The target, a barstar (barnase inhibitor) domain-containing protein from Streptomyces: MSEFWESWVDPGDVISGLPLDPYFVHERRRREVVEEMARAGFDVQEVDLSGITTERELLVMLGRSFSAPDYYGKNWDALRDVLFEQGGRAAFRIALVFSSSDAFLRAQTHGFVRSVTLLQMLARDLSDVDEGCGQLEIFYLADWE

The starting design, an 83-residue minibinder: MSRKERFEEAVKEAAEAVNDVRKRKSPEISDVIKLLILVALYQLLMEFPDEDPEEVVDAYDEAYGGFTEEEKEEYLAVLREFR

Backbone model:
């Protein structure tokens, strides 16, 4: 087992009131999430979803956030390949913080639900001890409730 | 363990996880609770592709103990987009 996994960081130990992954967090807590995850050693990637209306647009934006190569196919398999290639070069801890997530939810509810689920599955795949190469934690911020 | 038994256990586990969150919060269904339910339902639909959306929602509702008819129709409308 690599030294990376011996230092695994549970977001629930860093940020109070995170009862269940996926993490839907009120927008007013944005600074807390960013600061505490950074303090815990995560590379924090803040992504504004206010202009996102489809799953495709999210995938385009994520390609930019992760510096995907020119041949990036803008699909979930391609995104997986990007992150596994990065983790193969050097293990990582990324906190992906989505602001204004409710805009995407309202524009394409099923696309939002699918995106949340597939990102959660990708994060689990990356953390698999035998094949894992990084820790990806995702926070969906909005004026929830 | 049979496919049906695996499905029933997965539904129970998913429903219990969300119910534990609900017990710590207001008894009213919030946007967050509905989103947690929708994500759980979609994951169940993916893991058990032979089950249709109505079967998944009905099984979850039985384990969860509380969908209104309006909520059930709301969840079904979203899940049917995946078919």
């Amino acid at each position: 087992m690599s030294e990376f996994w011996e230092s695994w960081v549970d977001p629930g130990d860093v940020i109070s009131g995170l009862p269940l992954d996926p993490y839907f967090v009120h927008e007013r807590r944005r600074r807390e999430v960013v600061e505490e995850m950074a303090r815990a050693g995560f590379d924090v990637q803040e992504v504004d979803l206010s202009g996102i209306t489809t799953e495709r647009e999210l995938l385009v934006m994520l390609g930019r956030s992760f510096s995907a190569p020119d041949y990036y196919g803008k699909n979930w398999d391609a995104l997986r390949d990007v992150l596994f290639e990065q983790g193969g070069r050097a293990a990582f801890r990324i906190a992906l913080v989505f602001s204004s997530s409710d805009a995407f939810l309202r524009a394409q509810t099923h696309g939002f639900v699918r995106s949340v689920t597939l990102l959660q599955m990708l994060a689990r795949d990356l953390s698999d001890v035998d094949e894992g190469c990084g820790q990806l934690e995702i926070f969906y911020l909005a004026d929830w409730e | 363990m049979s496919r049906k038994e695996r499905f029933e256990e997965a539904v129970k586990e998913a429903a219990e996880a969300v119910n534990d969150v609900r017990k710590r919060k207001s008894p009213e269904i919030s946007d967050v609770i509905k989103l947690l339910i929708l994500v759980a339902l979609y994951q169940l639909l993916m893991e058990f592709p032979d089950e249709d959306p109505e079967e998944v929602v009905d099984a979850y509702d039985e384990a969860y103990g509380g969908f209104t008819e309006e909520e059930k129709e709301e969840y079904l409308a979203v899940l049917r987009e995946f078919r």

The site combined a helical face of the target (Leu105 to Met121), a strand residue (Phe24) and two loops (Pro19 to Pro22, and Asp143 to Glu145). The binder laid its second helix across this surface, flanked by the first and fourth. All structures and binding effects here came from computational prediction, not laboratory tests.

The first variant combined V18L, Y42K and E81D. Binder Val18 had grazed target Leu20, Tyr42 had packed against Val113, Arg114 and Thr117 and hydrogen-bonded to Arg114, and Glu81 had touched His110. Predicted recognition was far poorer than in the starting design. No reliable pose emerged, leaving the cause unclear.

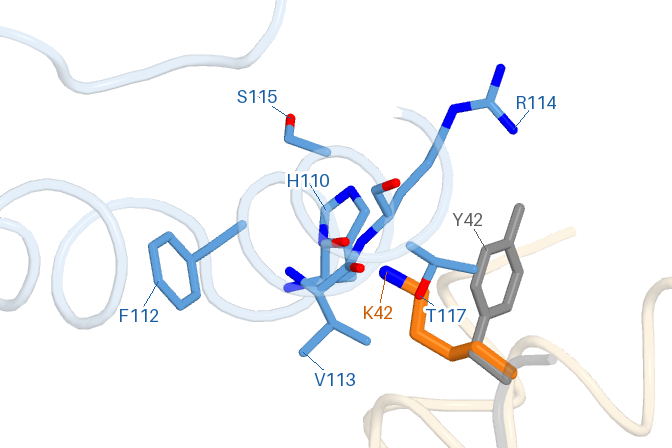
Y42K, laid onto the starting pose near target Val113, Arg114 and Thr117, with the old side chain gray, the new one orange and target residues blue. Dashes in these pictures mark polar contacts in a single prediction; some don't hold up in repeat predictions, and the text doesn't count them.

Next, I29S changed a binder loop residue with no steady contact, while Y42R replaced the same tyrosine. Put simply, the pair was predicted to make the binder stick more tightly, and this variant became the current lead. Ser29 reached target Glu145, and binder Glu28 met Pro19. Arg42 still covered Val113 and Thr117, despite the nearby like charge of Arg114. The added loop contacts may have helped, but neither mutation was tested alone.

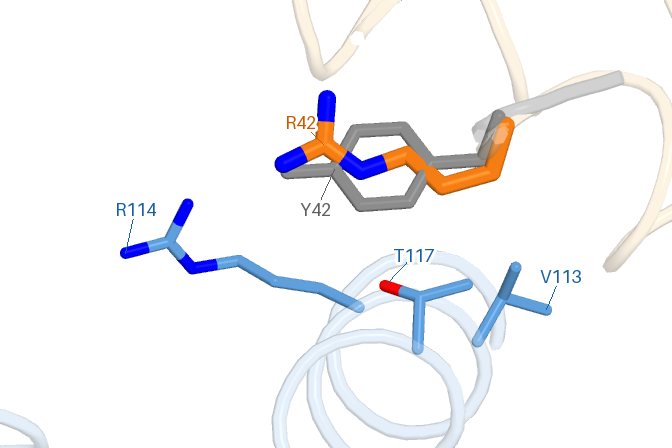
Y42R beside target Val113, Arg114 and Thr117.

S30N and R42K altered the serine hydrogen-bonded to target Glu145 and the newly installed arginine. Modelled binding worsened sharply. Asn30 kept the backbone-to-backbone bond but lost serine's other bond to Glu145, a possible cost. Lys42 still packed against Val113, Arg114 and Thr117, so its contacts revealed no obvious fault.

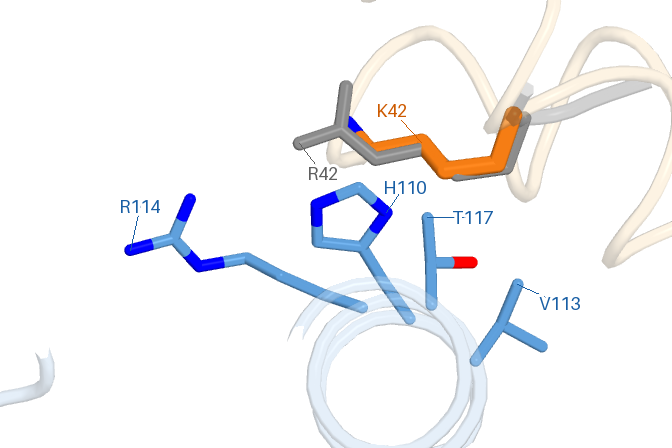
R42K with target His110, Val113, Arg114 and Thr117.

A17Y, L35V and V78N came together. Binder Ala17 had touched target Leu20, Leu35 had nestled among Phe24, Leu105, Phe112 and Trp144, and Val78 had met Thr109 and His110. Predicted recognition fell far below the current lead's. Tyr17 added a bond to the target's Asp21 backbone, but Val35 missed Trp144 and Asn78 missed Thr109. Valine may have been too short for that hydrophobic pocket.

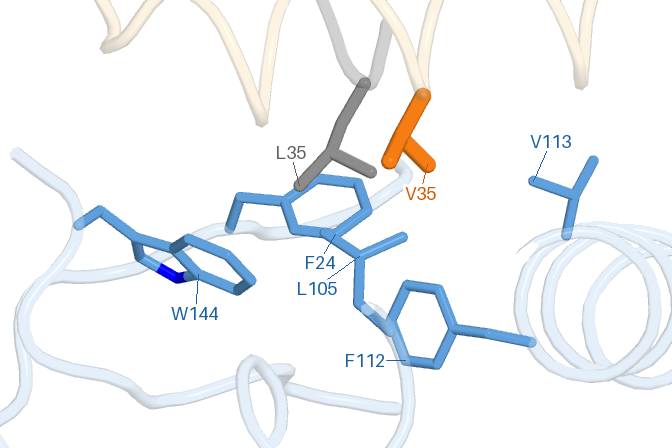
L35V among target Phe24, Leu105, Phe112 and Trp144.

R24I and V32F replaced the binder arginine that touched target Pro19 and bonded to the Leu18 backbone, and the valine against target Phe24 and Trp144. The binder was predicted to stick much less tightly, with no trustworthy pose. A phenyl ring might have crowded valine's space, though the lost arginine could also have mattered.

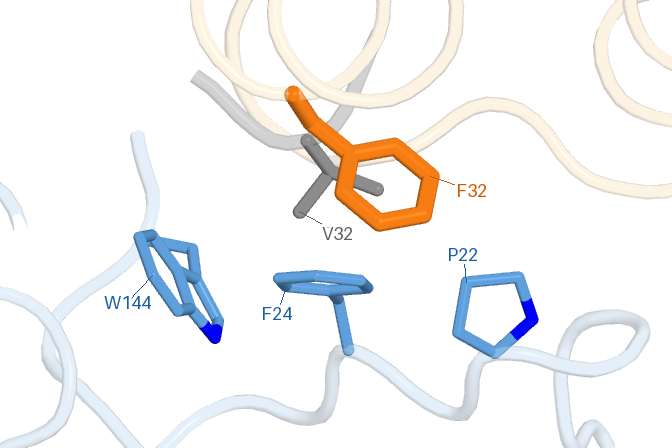
V32F near target Pro22, Phe24 and Trp144.

L36Y, L38R and Q43E all fell on the second helix. Leu36 had touched target Leu20 and Phe24, Leu38 had touched Val113, and Gln43 had hydrogen-bonded to Gln120. Computed binding was much worse. Tyr36 gained packing and backbone bonds along the target's Pro19 loop, but Arg38 put a charge against hydrophobic Val113, Glu43 lost the Gln120 bond, and the hold on Trp144 and Glu145 loosened. These changes plausibly outweighed the gain.

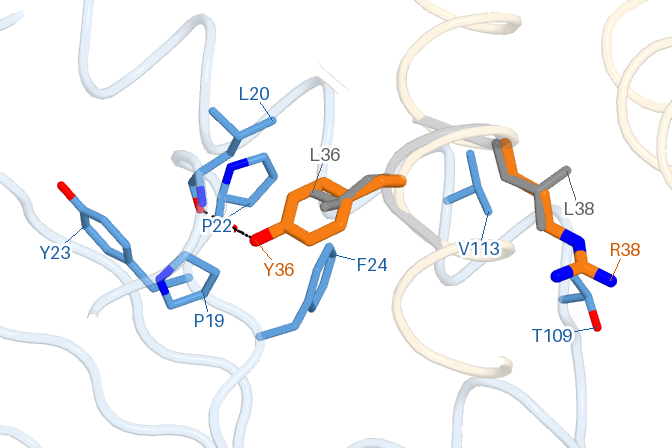
L36Y and L38R with target Leu20, Pro22, Phe24 and Val113.

A17F, R24I and Q43H revisited the binder residues facing target Leu20, Pro19 and Gln120, respectively. Predicted recognition was far poorer than in the current lead. Phe17 still touched Leu20, and His43 kept the Gln120 bond while adding Thr117 and Met121. Ile24, however, made no lasting contact, so the binder may have lost a loop anchor.

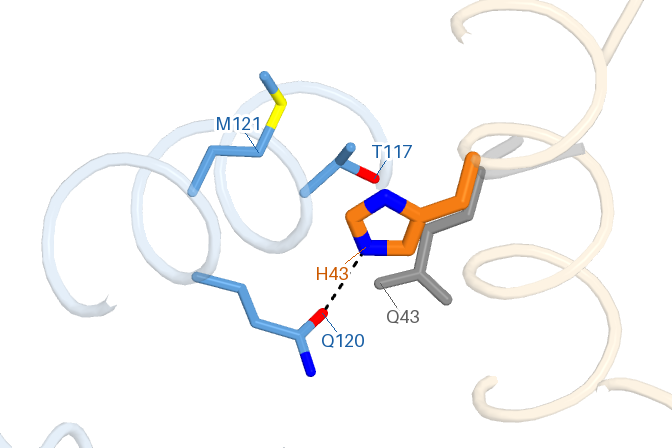
Q43H beside target Thr117, Gln120 and Met121.

R24F, L35M and L36Q replaced that loop arginine and the two leucines against target Phe24. The prediction was a much looser hold. The binder's new Phe24 found no steady partner, Met35 missed target Trp144, and Gln36 traded packing on Leu20 for a bond to its backbone. Thinner hydrophobic packing was one likely contributor.

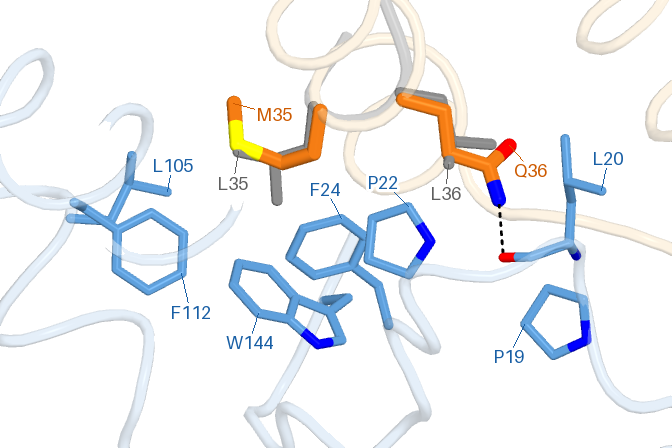
L35M and L36Q with target Leu20, Phe24, Phe112 and Trp144.

V39K and F82W changed the valine on target Pro22 and Val116, and the phenylalanine on His110, Val113 and Arg114. Modelled binding worsened greatly, and no dependable pose remained. Burying lysine's charge against those nonpolar residues may have been costly.

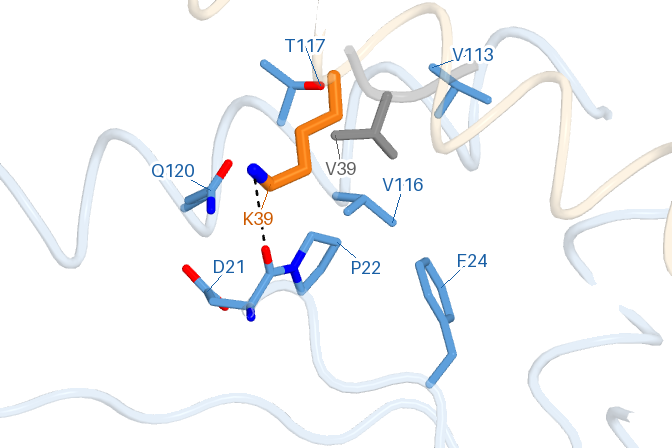
V39K near target Pro22, Phe24 and Val116.

Q43Y and M46Q replaced the binder's partners for target Gln120 and Met121. Predicted recognition about equalled the current lead's, so neither was kept. Tyr43 packed against Thr117, Gln120 and Met121 and hydrogen-bonded to the first two, while Gln46 only brushed Met121. Gains and losses may have cancelled.

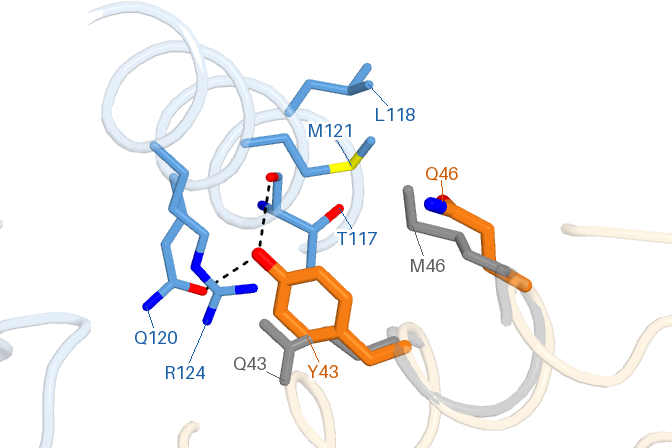
Q43Y and M46Q beside target Thr117, Gln120 and Met121.

D31Q, L36W and K72R followed. Binder Asp31 had touched target Trp144 and Glu145, Leu36 had rested on Leu20 and Phe24, and Lys72 had no steady contact. Together they were predicted to make the binder stick more tightly, and all three entered the current lead. Gln31 kept a bond to the Glu145 backbone without setting acid against acid. Trp36 spread over Pro19, Leu20 and Phe24 and bonded to the Pro22 backbone, while Arg72 stayed out of contact. Both charge relief and broader packing could have helped.

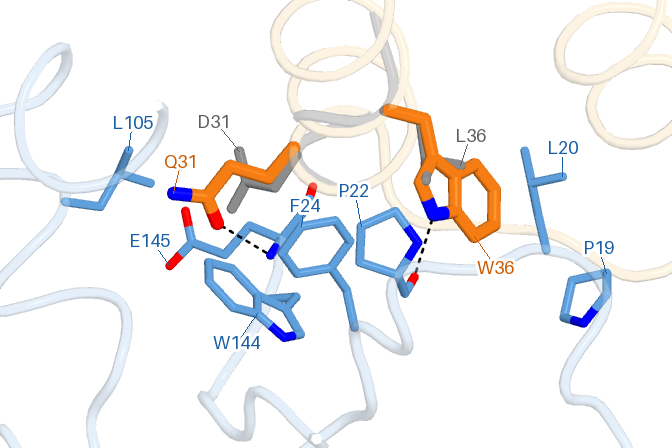
L36W and D31Q with target Pro19, Leu20, Pro22, Phe24, Trp144 and Glu145.

A10K, R42E and E81Q changed a noncontacting alanine, the arginine on target Val113 and Thr117, and the glutamate on His110. Computed binding held, and the current lead stayed. Lys10 made no steady contact, while Glu42 and Gln81 both hydrogen-bonded to His110. Glu42 also kept arginine's packing, suggesting that positive charge was not essential there.

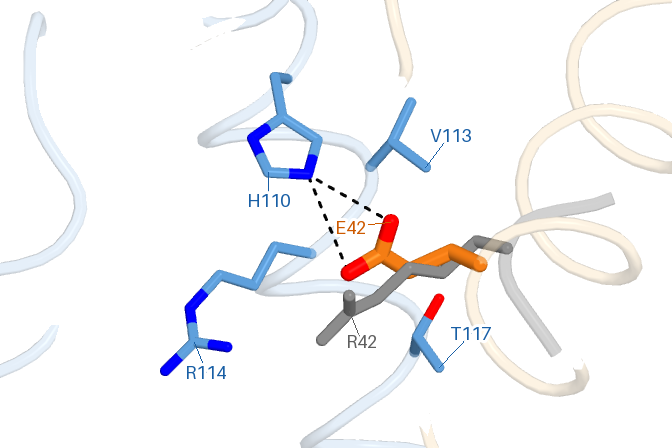
R42E with target His110, Val113, Arg114 and Thr117.

W36K and M46I replaced the tryptophan on the target's Pro19 loop and the methionine on Met121. Predicted recognition was poorer than in the current lead. Lys36 bonded to the Leu20 and Pro22 backbones but no longer packed on Pro19 or Leu20, and Ile46 lost contact. Hydrogen bonds apparently could not make up for the missing packing.

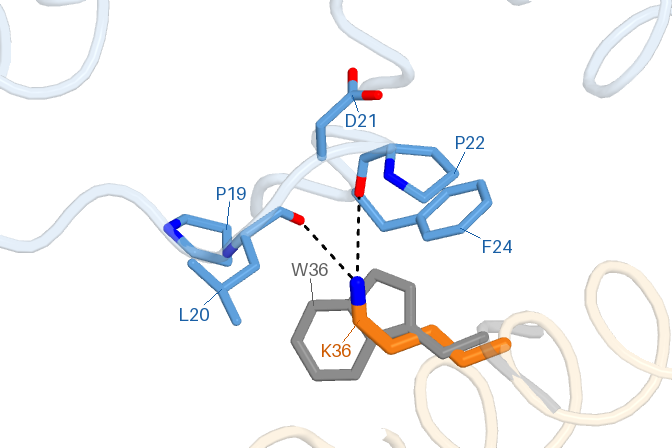
W36K beside target Pro19, Leu20, Pro22 and Phe24.

R42M and E81Q again changed the residues on the target's Val113 and His110. The binder was predicted to stick about as before, and neither was adopted. Met42 packed against Val113, Arg114 and Thr117, and Gln81 stayed on His110. An uncharged chain seemed adequate at both positions.

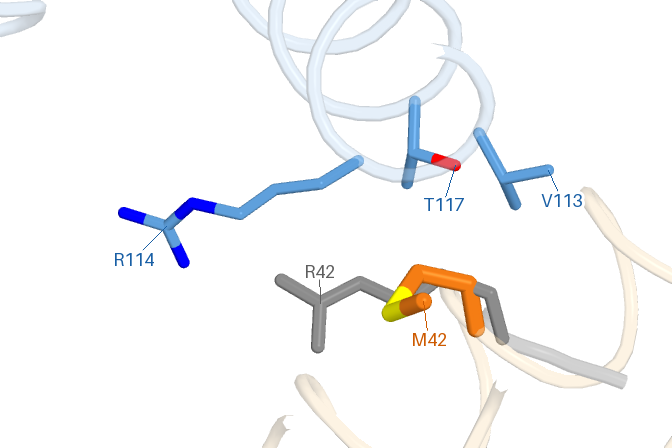
R42M against target Val113, Arg114 and Thr117.

W36K was then paired with E81Q, altering the contacts with the target's Pro19 loop and His110. Modelled binding worsened. Gln81 bonded to His110, but Lys36 again gave up packing on Pro19 and Leu20. Because E81Q had appeared in two neutral variants, losing tryptophan was the likelier cause.

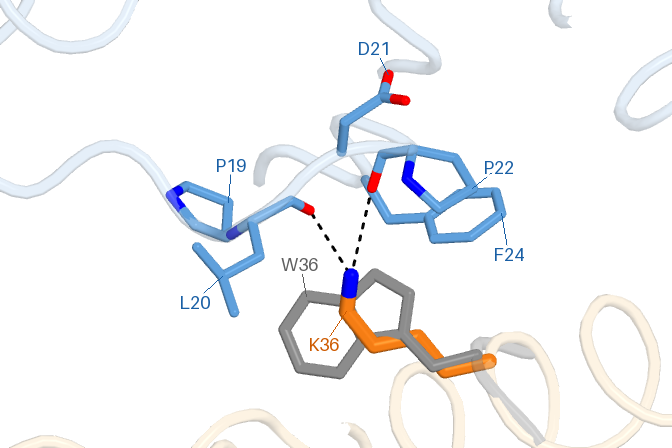
W36K with target Pro19, Leu20, Asp21, Pro22 and Phe24.

W36A, R42K and Q43R changed that tryptophan and two residues resting on target Thr117. Predicted recognition was far below the current lead's. Ala36 barely reached target Phe24, Lys42 sat near Arg114, and Arg43 bonded to Gln120 but approached Arg124. Lost packing and charge repulsion may both have contributed.

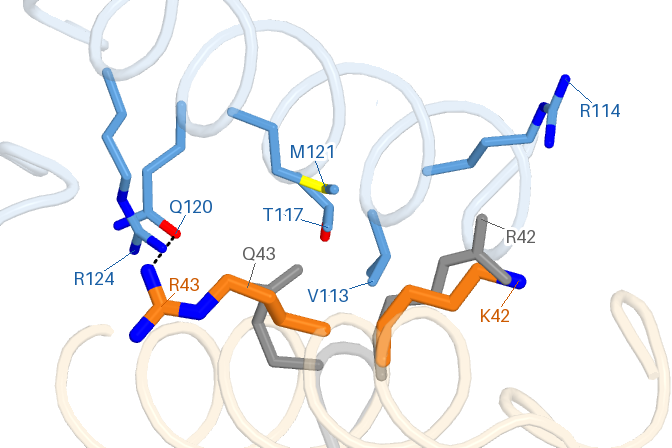
R42K and Q43R near target Arg114, Thr117, Gln120 and Arg124.

A17E and F82W replaced the alanine grazing target Leu20 and the phenylalanine on His110, Val113 and Arg114. The expected result was a looser hold. Glu17 brought a charge against nonpolar Leu20, and Trp82 lost Val113. Either might have been responsible.

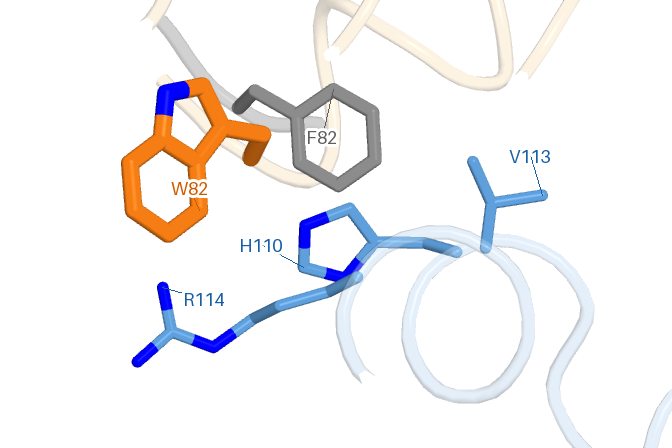
F82W beside target His110, Val113 and Arg114.

R42M and F82D changed two of the binder residues covering target Val113. Computed binding held, leaving the current lead in place. Met42 packed as it had earlier, while Asp82 made no steady contact. Phenylalanine therefore looked dispensable, at least alongside Met42.

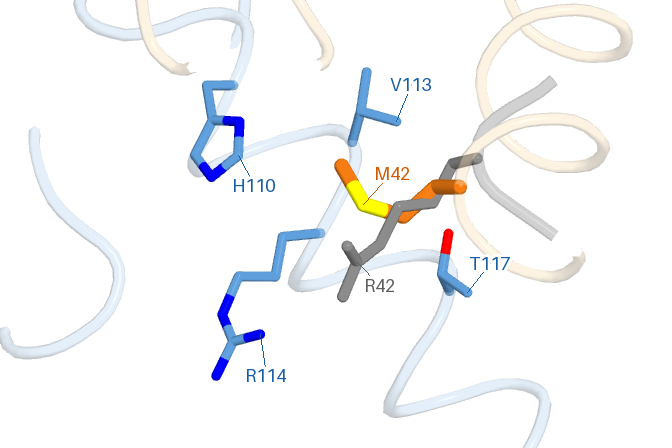
R42M with target His110, Val113, Arg114 and Thr117.

E28R, Q31M and E81R altered residues touching target Pro19, Trp144 and His110, respectively. Predicted recognition roughly matched the current lead's, and none was kept. All three retained that packing, though Met31 lost the Glu145 backbone bond. These positions seemed tolerant of quite different chemistry.

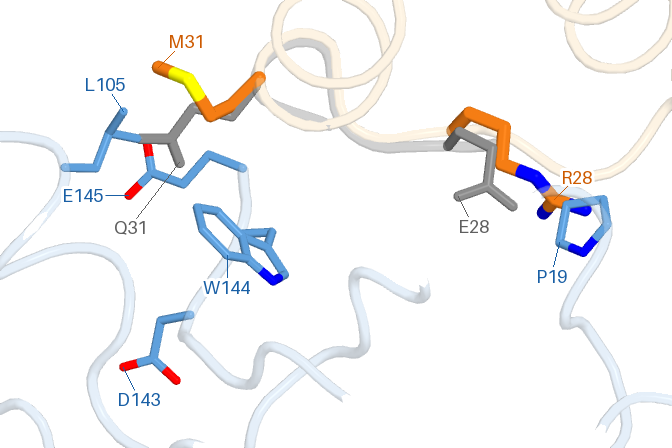
Q31M and E28R near target Pro19, Trp144 and Glu145.

The best design overall carried I29S, D31Q, L36W, Y42R and K72R. It had a confidently modelled interface and was predicted to bind better than the start.

Its sequence: MSRKERFEEAVKEAAEAVNDVRKRKSPESSQVIKLWILVALRQLLMEFPDEDPEEVVDAYDEAYGGFTEEEREEYLAVLREFR

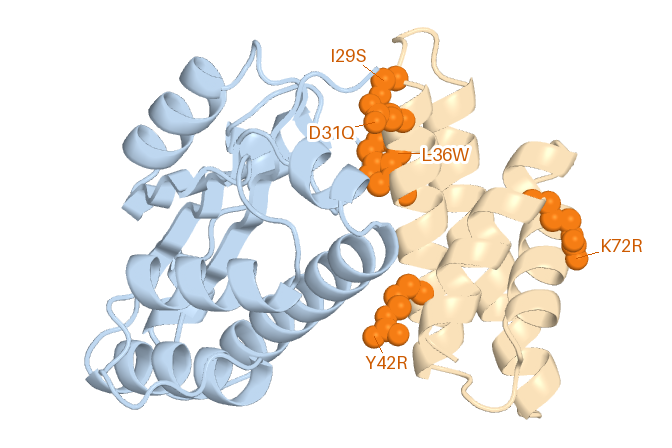
The final complex, with the target pale blue, the binder pale orange and side chains that differ from the start as orange spheres.

For this target, the predictions favor a hydrophobic core on the binder's second helix, although mutations always came in groups and individual roles remain inferences. Leu35 fills the pocket of target Phe24, Leu105, Phe112 and Trp144, with compact Val32 and Val39 nearby and Leu38 on Val113. Trp36 adds a broad ring over the Pro19 loop and a backbone hydrogen bond. At the edge, they favor small, polar Ser29 and Ser30 and an uncharged residue at 31 beside target Glu145.

Binder position 42 suits a chain that can lie across target Val113 and Thr117. Arginine, methionine and glutamate all served, whereas every lysine variant fared much worse, for reasons the contacts did not settle. Positions 28 and 81 appear flexible. The predictions argue against charges at 38 or 39, extra bulk at 32, and replacing Leu35 or Trp36, and more tentatively against enlarging Ala17 or making Arg24 hydrophobic.